A tryptophan, lying on a strand near the end of the chain, marks the binding site on our target, a DUF4253 domain-containing protein from Gammaproteobacteria. Every structure and outcome here is a computational prediction, and none comes from an assay.

The target: MNEFDIIKEKKTNGANYDLSSEDIINKLIDWNSKYGVSISHVDHNRFEISFTTLPDNLEALAQDIYSFCPDIIEQGYGCLDEMIEMFEESEQLIPDSIKEQIEGVDLNDDGYGLKVLQNVMSKDKKLVLWWD

The starting design, a 79-residue minibinder: KKKKREEKKEKRKTFIKGAFSEVLEKIENDKTFTKEEMKKIINKLIDILAIAGLNSNFIEFVIDILIEFLEQQLKKKKQ

Computed backbone of the complex, before any changes:
């Protein structure tokens, strides 16, 4: 009946952030009504999400995603400055995907991870969400 | 709460540097580096991370970046 019942079956949750499986399902229903979403690779604390339609301005959606799933910034796209430093200290070129993700992004800006997220969404319409 | 966040940040830095050093060492020492050897490096990194207590999703994020780096280096070596 509900296309997101797999979340219940897998007991997917973000307990460290006080998110229940029901909270996740409700969020997915809301996003589905606005953008059209599908999910895949569902596990106990992660899943992949694909958006059918995205708004022209991604700032509000990126903030909504960050509020819902802080880890993809805090332990993901907001950590790219550390990884880039590592490549540079070893005199290695950064991977092409990182170059694309940070295009036009000021890595000295405390909120840079949200801008990286917008770049990723504009190219793929697909994300992995997780709560560790 | 803030101390836990900084401690987590230091663990993450240590992991990233260690994983990258393993990858670089393999690339420099092995002229016939293959996809099978890449899988071995990935599995070794996963085992090390399980011992270090880092979360699997952060590990996956870092490993995906390192796999892309490895694939780029393999293309360079094979011409």
């Amino acid at each position: 009946m509900n296309e997101f019942d797999i979340i219940k079956e897998k007991k997917t949750n973000g307990a460290n952030y006080d998110l229940s499986s029901e909270d996740i399902i409700n969020k997915l229903i809301d996003w589905n009504s606005k953008y059209g979403v599908s999910i895949s690779h569902v596990d106990h604390n992660r899943f992949e999400i694909s958006f059918t339609t995205l708004p022209d301005n991604l700032e509000a959606l990126a903030q909504d995603i960050y509020s819902f799933c802080p880890d993809i910034i805090e332990q993901g796209y907001g950590c790219l400055d550390e990884m880039i430093e590592m490549f540079e200290e070893s005199e290695q070129l950064i991977p092409d995907s990182i170059k694309e993700q940070i295009e036009g992004v000021d890595l000295n800006d405390d909120g840079y991870g949200l801008k990286v997220l917008q770049n990723v969404m504009s190219k793929d319409k697909k994300l992995v969400l997780w709560w560790d | 709460k803030k101390k836990k966040r900084e401690e987590k940040k230091e663990k993450r830095k240590t992991f990233i540097k260690g994983a990258f050093s393993e990858v670089l060492e393999k690339i420099e020492n092995d002229k016939t580096f293959t996809k099978e050897e890449m899988k071995k490096i990935i599995n070794k990194l996963i085992d090390i991370l399980a011992i270090a207590g880092l979360n699997s999703n952060f590990i996956e994020f870092v490993i995906d970046i390192l796999i892309e780096f490895l694939e780029q280096q393999l293309k360079k070596k094979k011409q």

The binder faces the target with its first and third helices. Substitutions are always in the binder, and each mutant is made from the best design so far and compared with it. Only improvements are carried forward.

What happens if Asn55, in the loop before the third helix, changes to Ser?

Prediction: The substitution is neutral. Both side chains rest against target Asp132, so the shorter one appears to serve equally well, although a few contacts elsewhere lapse.

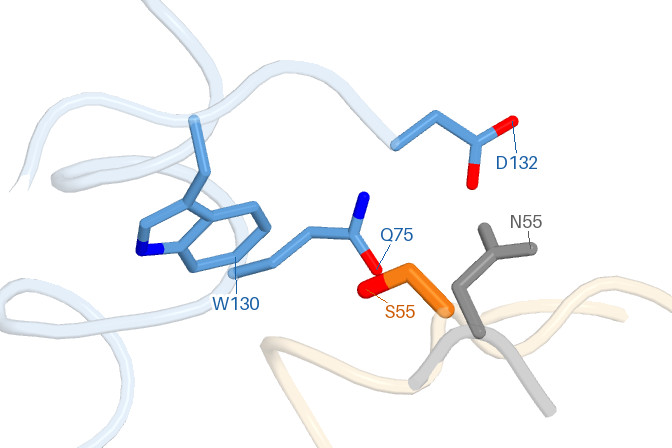
Asn55 to Ser near Gln75, Trp130 and Asp132, with the old side chain gray, the new one orange and target residues blue. Here and below, any dashes link polar atoms that lie close in one sampled model; only those that persist from model to model count as bonds in the text.

How about Phe69 to Arg, in the third helix?

Prediction: This is a far poorer predicted binder. The original ring lies against target Phe87 and Gln92, whereas the mutant cannot be placed reliably on the target. A charged group is probably ill suited to covering an aromatic neighbor here.

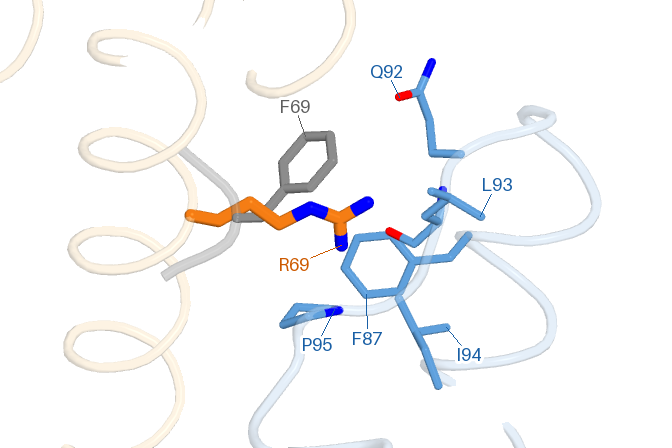
Phe69 to Arg, overlaid on the earlier pose, near target Phe87, Gln92 and Pro95.

What does Phe58 to Arg do, near the start of that helix?

Prediction: It is predicted to destabilize the complex. Phe58 contacts target Gln75, and its backbone hydrogen-bonds to Asp132. With arginine the binding position becomes uncertain, perhaps because a long, charged side chain is hard to accommodate.

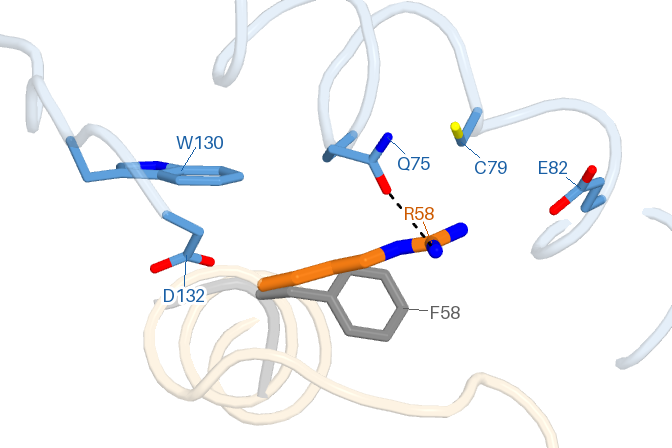
Phe58 to Arg near target Gln75, Trp130 and Asp132.

Does Gln72 to Asn, late in the third helix, make a difference?

Prediction: The mutant is about level by the score. Glutamine hydrogen-bonds to the backbone of target Asp96, while the shorter asparagine makes no lasting contact. That bond seems to contribute little.

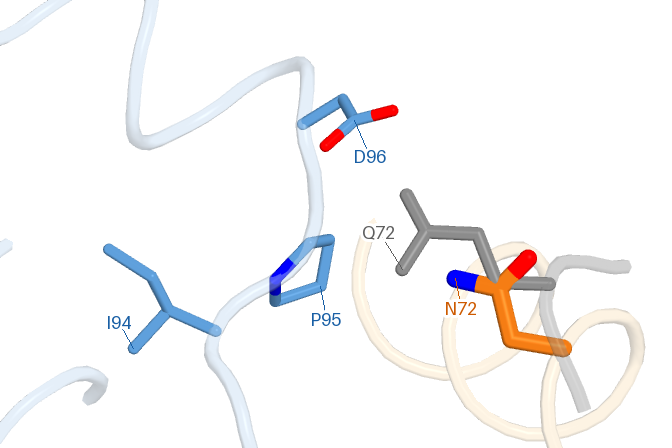
Gln72 to Asn near target Pro95 and Asp96.

What if Arg12 to His, Lys13 to His, Asn57 to Gln and Phe69 to Val come together?

Prediction: The combination is deleterious. Originally, Arg12 and Lys13 meet target Glu82, Asn57 hydrogen-bonds to Asn45, Arg46 and Asp132, and Phe69 covers Phe87. The mutant has no dependable placement, and no single substitution can be blamed.

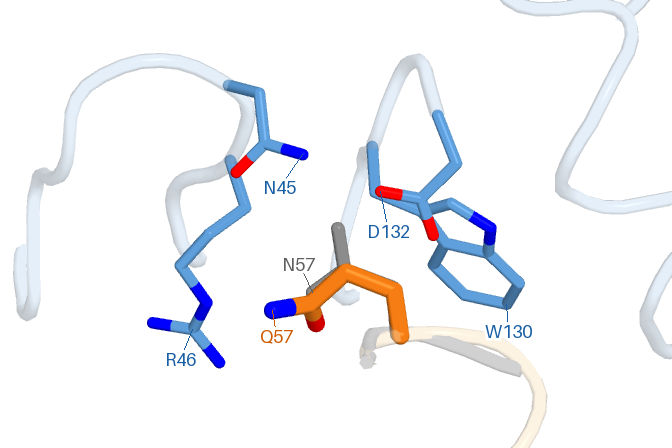
Asn57 to Gln near target Asn45, Arg46, Trp130 and Asp132.

How do Ile16 to Val, Phe58 to Arg, Glu68 to Lys and Phe69 to Tyr fare as a set?

Prediction: They give a poorer predicted binder, whose position is unresolved. Arg58 is already unfavorable alone. Lysine may also disrupt the hydrogen bonds from Glu68 to target Asp96 and Ser97, but its effect cannot be separated from the others.

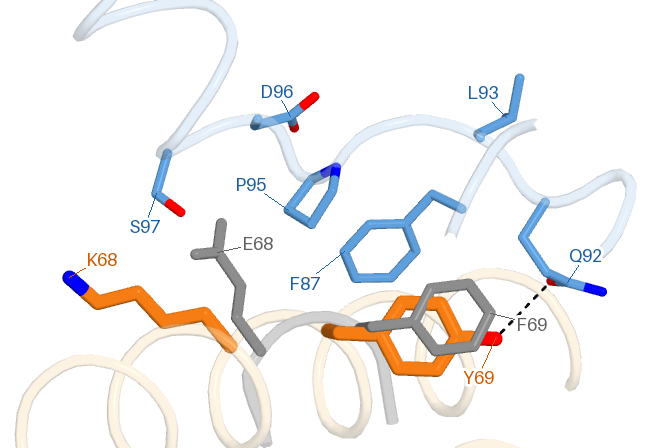
Phe69 to Tyr and Glu68 to Lys near target Phe87, Gln92, Asp96 and Ser97.

What follows from Ser56 to Glu, at the start of the third helix?

Prediction: The substitution is predicted to stabilize the complex, and it is kept. Serine has no persistent target contact, and glutamate only grazes His44 and Asn45. Elsewhere, binder Lys17 gains a salt bridge to target Glu89, while Asn57 loses two hydrogen bonds. Glutamate often suits the start of a helix, but the contacts offer no clear explanation.

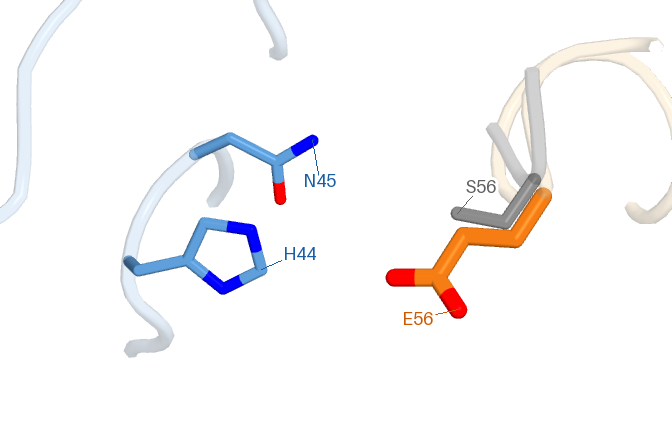
Ser56 to Glu near target His44 and Asn45.

What is the effect of Phe61 to Tyr, in the third helix?

Prediction: It is deleterious. Phenylalanine nestles against target Gly76, Tyr77 and Leu80; tyrosine keeps the first two but loses Leu80. The added hydroxyl probably shifts the ring within a snug, largely nonpolar space.

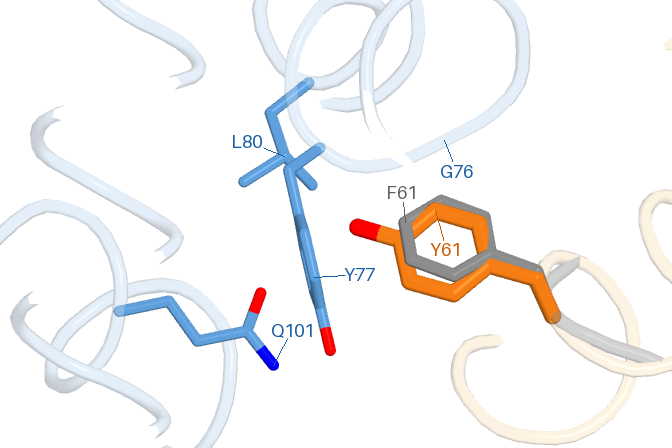
Phe61 to Tyr near target Gly76, Tyr77 and Leu80.

And Ile65 to Tyr, one turn further along?

Prediction: This mutant is inferior by the score. Isoleucine fits among target Met83, Phe87 and Ile98. Tyrosine reaches Leu80 and hydrogen-bonds to Gln101, but gives up Phe87. A new hydrogen bond apparently does not make up for the altered hydrophobic fit.

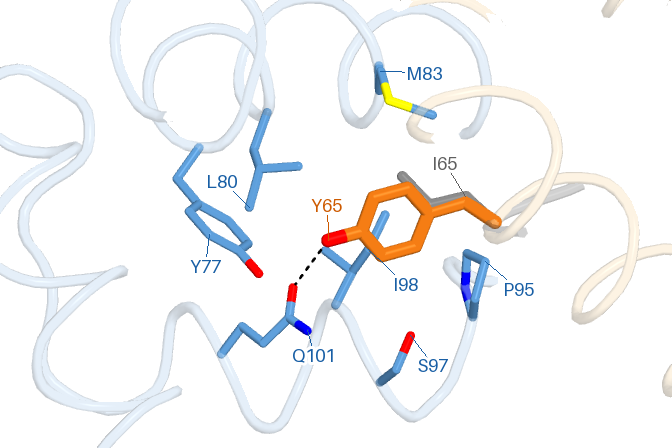
Ile65 to Tyr near target Leu80, Met83, Ile98 and Gln101.

Where does Ile16 to Glu, in the first helix, lead?

Prediction: It is predicted to destabilize the complex greatly, leaving no trustworthy arrangement. Ile16 only brushes target Met83 and Met86, yet a charge beside these methionines is probably costly. Even a light contact can restrict the chemistry a position accepts.

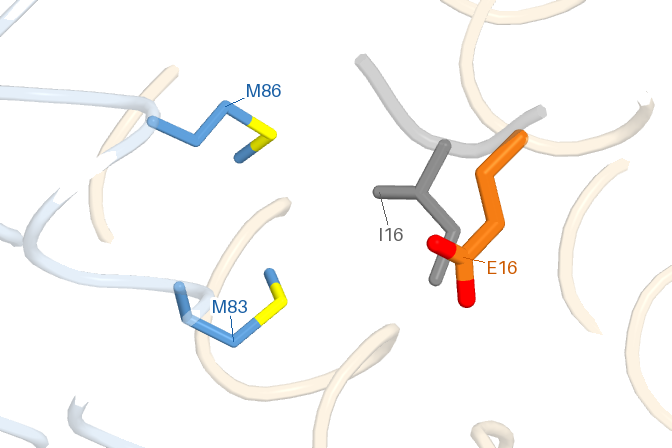
Ile16 to Glu, overlaid on the earlier pose, near target Met83 and Met86.

What comes of combining Arg5 to Met, Arg12 to Glu, Glu60 to Thr and Ile65 to Ser?

Prediction: The set is strongly deleterious, and the binder's position becomes uncertain. It removes the groups that hydrogen-bond to target Tyr17, form salt bridges with Glu82 and Arg46, and fill the hydrophobic patch around Ile98. Any of these losses could contribute.

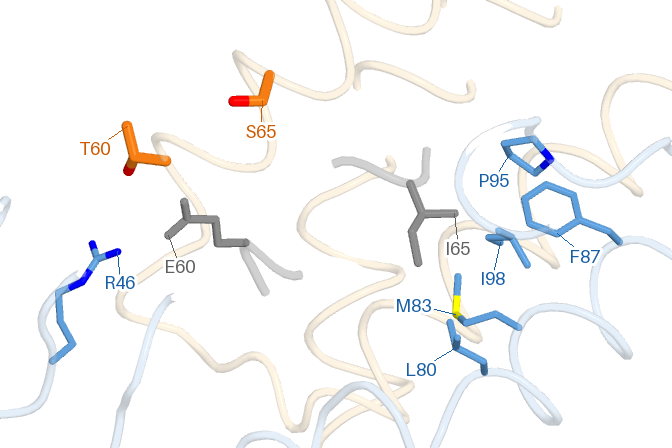
Ile65 to Ser and Glu60 to Thr, overlaid on the earlier pose, near target Arg46, Met83, Phe87 and Ile98.

What about Phe58 to Ala?

Prediction: The mutant is a better predicted binder and becomes the best design so far. Alanine keeps the contact with target Gln75 but loses Trp130. Meanwhile, binder Asn57 regains its hydrogen bond to Asn45, and Lys17 settles against Glu85 and Met86. Taken with the arginine result, this suggests that a small side chain lets the binder seat more comfortably.

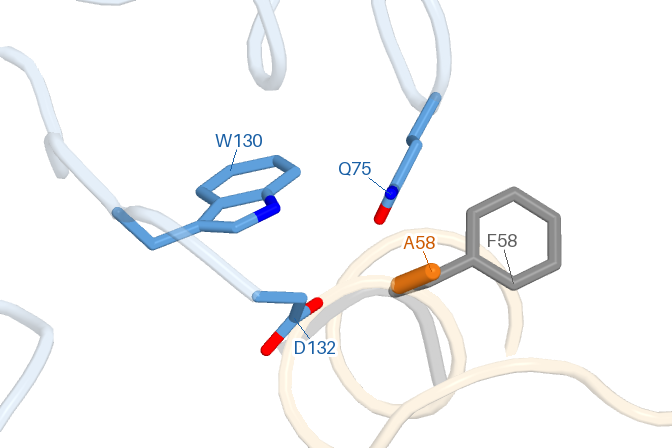
Phe58 to Ala near target Gln75, Trp130 and Asp132.

How does Phe20 to Leu, in the first helix, compare?

Prediction: It is far inferior by the score. The ring spans target Met86, Phe87, Ser90 and Gln92, whereas leucine holds only Phe87. Binder Lys17 also loses its salt bridge to Glu85. Being hydrophobic seems insufficient without the ring's breadth.

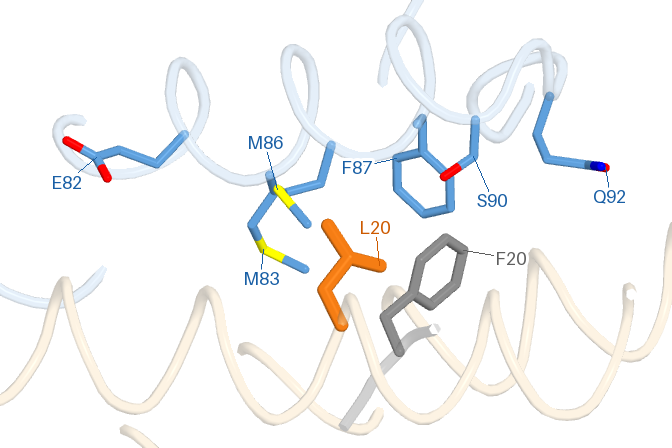
Phe20 to Leu near target Met86, Phe87, Ser90 and Gln92.

What do Lys4 to Thr, Asn55 to Ser, Val62 to Ile and Gln72 to Met do together?

Prediction: They are beneficial, and all four are carried forward. Ser55 adds a hydrogen bond to target Asp132, Ile62 lies against Met83 as valine did, and Met72 rests on Pro95, which glutamine hardly reached. Position 4 stays clear of the target. Ser55 was neutral alone in the starting design, and no one substitution can take the credit.

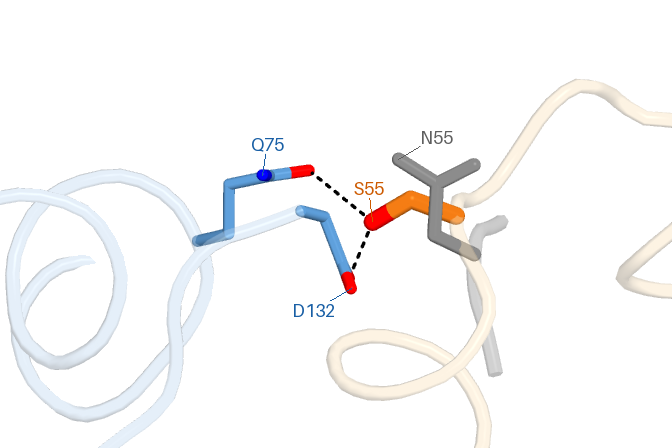
Asn55 to Ser near target Gln75 and Asp132.

What does Phe20 to Leu do in this new background?

Prediction: Again it is predicted to destabilize the complex severely. Leucine now contacts target Met86 as well as Phe87, but still misses Ser90 and Gln92, and the bridge from binder Lys17 to Glu85 breaks again. The repeat strengthens the case for a ring here.

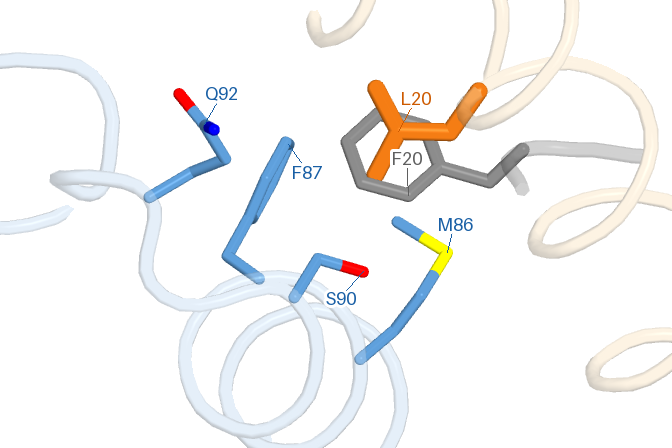
Phe20 to Leu near target Met86, Phe87, Ser90 and Gln92.

Suppose Lys17 to Tyr, Phe20 to Leu, Lys44 to Arg and Lys76 to Leu are combined: what then?

Prediction: The result is a much poorer predicted binder. Tyr17 retains target Met86 but loses the salt bridges to Glu85 and Glu89. Arg44 makes no lasting target contact, and Leu76 only skims Leu93. Leu20, again short of Ser90 and Gln92, could account for the drop by itself.

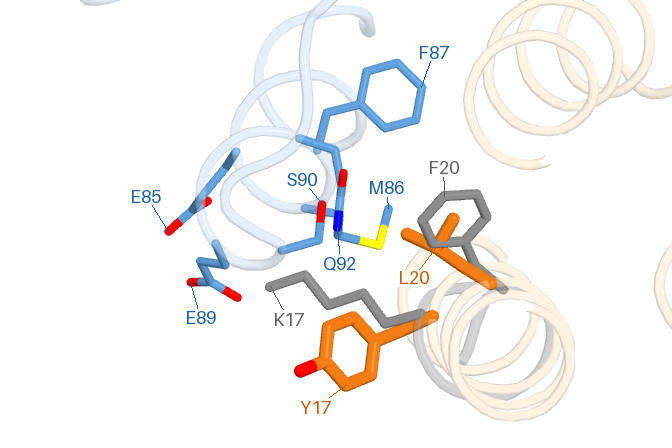
Phe20 to Leu and Lys17 to Tyr near target Glu85, Met86, Phe87 and Glu89.

What of Phe20 to Val, Glu56 to His, Asn57 to Phe and Glu60 to Ser?

Prediction: Together they are highly deleterious. Val20 scarcely reaches target Ser90, and Phe57 leans on Arg46 without the hydrogen bonds asparagine made to Asn45, Arg46 and Asp132. Positions 56 and 60 had only faint contacts to lose. The changes at 20 and 57 are the likelier causes, though neither is isolated.

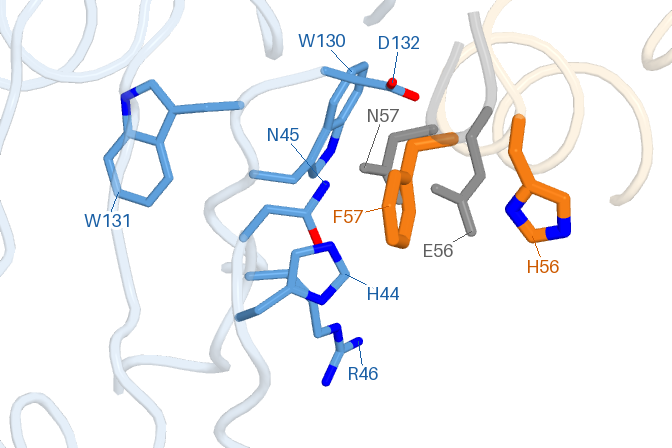
Asn57 to Phe and Glu56 to His near target Asn45, Arg46, Trp130 and Asp132.

What does Lys17 to Tyr do on its own?

Prediction: It is inferior by the score. Tyrosine hydrogen-bonds to target Glu89 and the backbone of Met86, but cannot reproduce lysine's salt bridges to Glu85 and Glu89. This acidic stretch appears to prefer a positive charge.

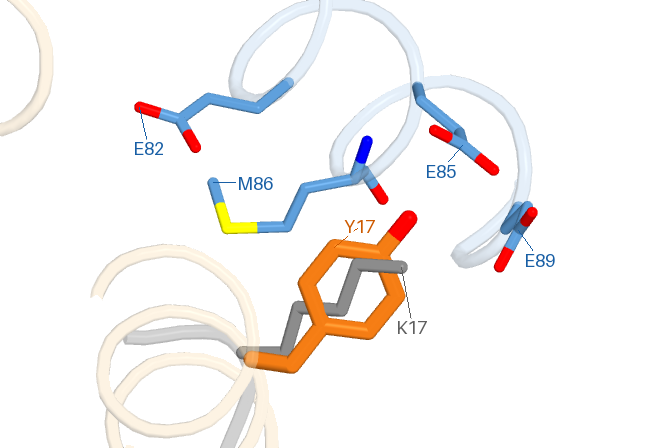
Lys17 to Tyr near target Glu85, Met86 and Glu89.

The best design overall carries Lys4 to Thr, Asn55 to Ser, Ser56 to Glu, Phe58 to Ala, Val62 to Ile and Gln72 to Met. It is a far better predicted binder than the starting design, with a confidently modelled interface.

Its sequence: KKKTREEKKEKRKTFIKGAFSEVLEKIENDKTFTKEEMKKIINKLIDILAIAGLSENAIEFIIDILIEFLEMQLKKKKQ

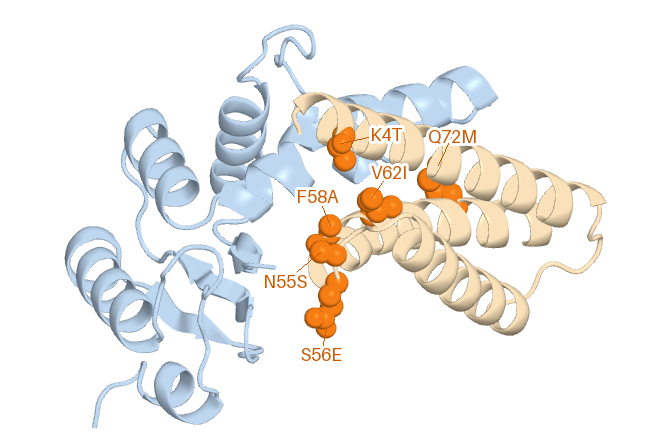
The final complex, with the target pale blue, the binder pale orange and side chains that differ from the start shown as orange spheres.

For this target, the predictions favor a closely fitted hydrophobic center: phenylalanines at binder positions 20 and 69 against target Phe87 and Gln92, Phe61 against Gly76, Tyr77 and Leu80, and Ile65 among Met83, Phe87 and Ile98. Around it, they favor lysine at 17 facing Glu85 and Glu89, glutamate at 56 and a small residue at 58. Asn57, bonded to Asn45, Arg46 and Asp132, and Glu68, bonded to Asp96 and Ser97, look worth keeping, although neither is changed alone. They weigh against shrinking Phe20, placing tyrosine at 17, 61 or 65, and introducing glutamate at 16 or arginine at 58 or 69.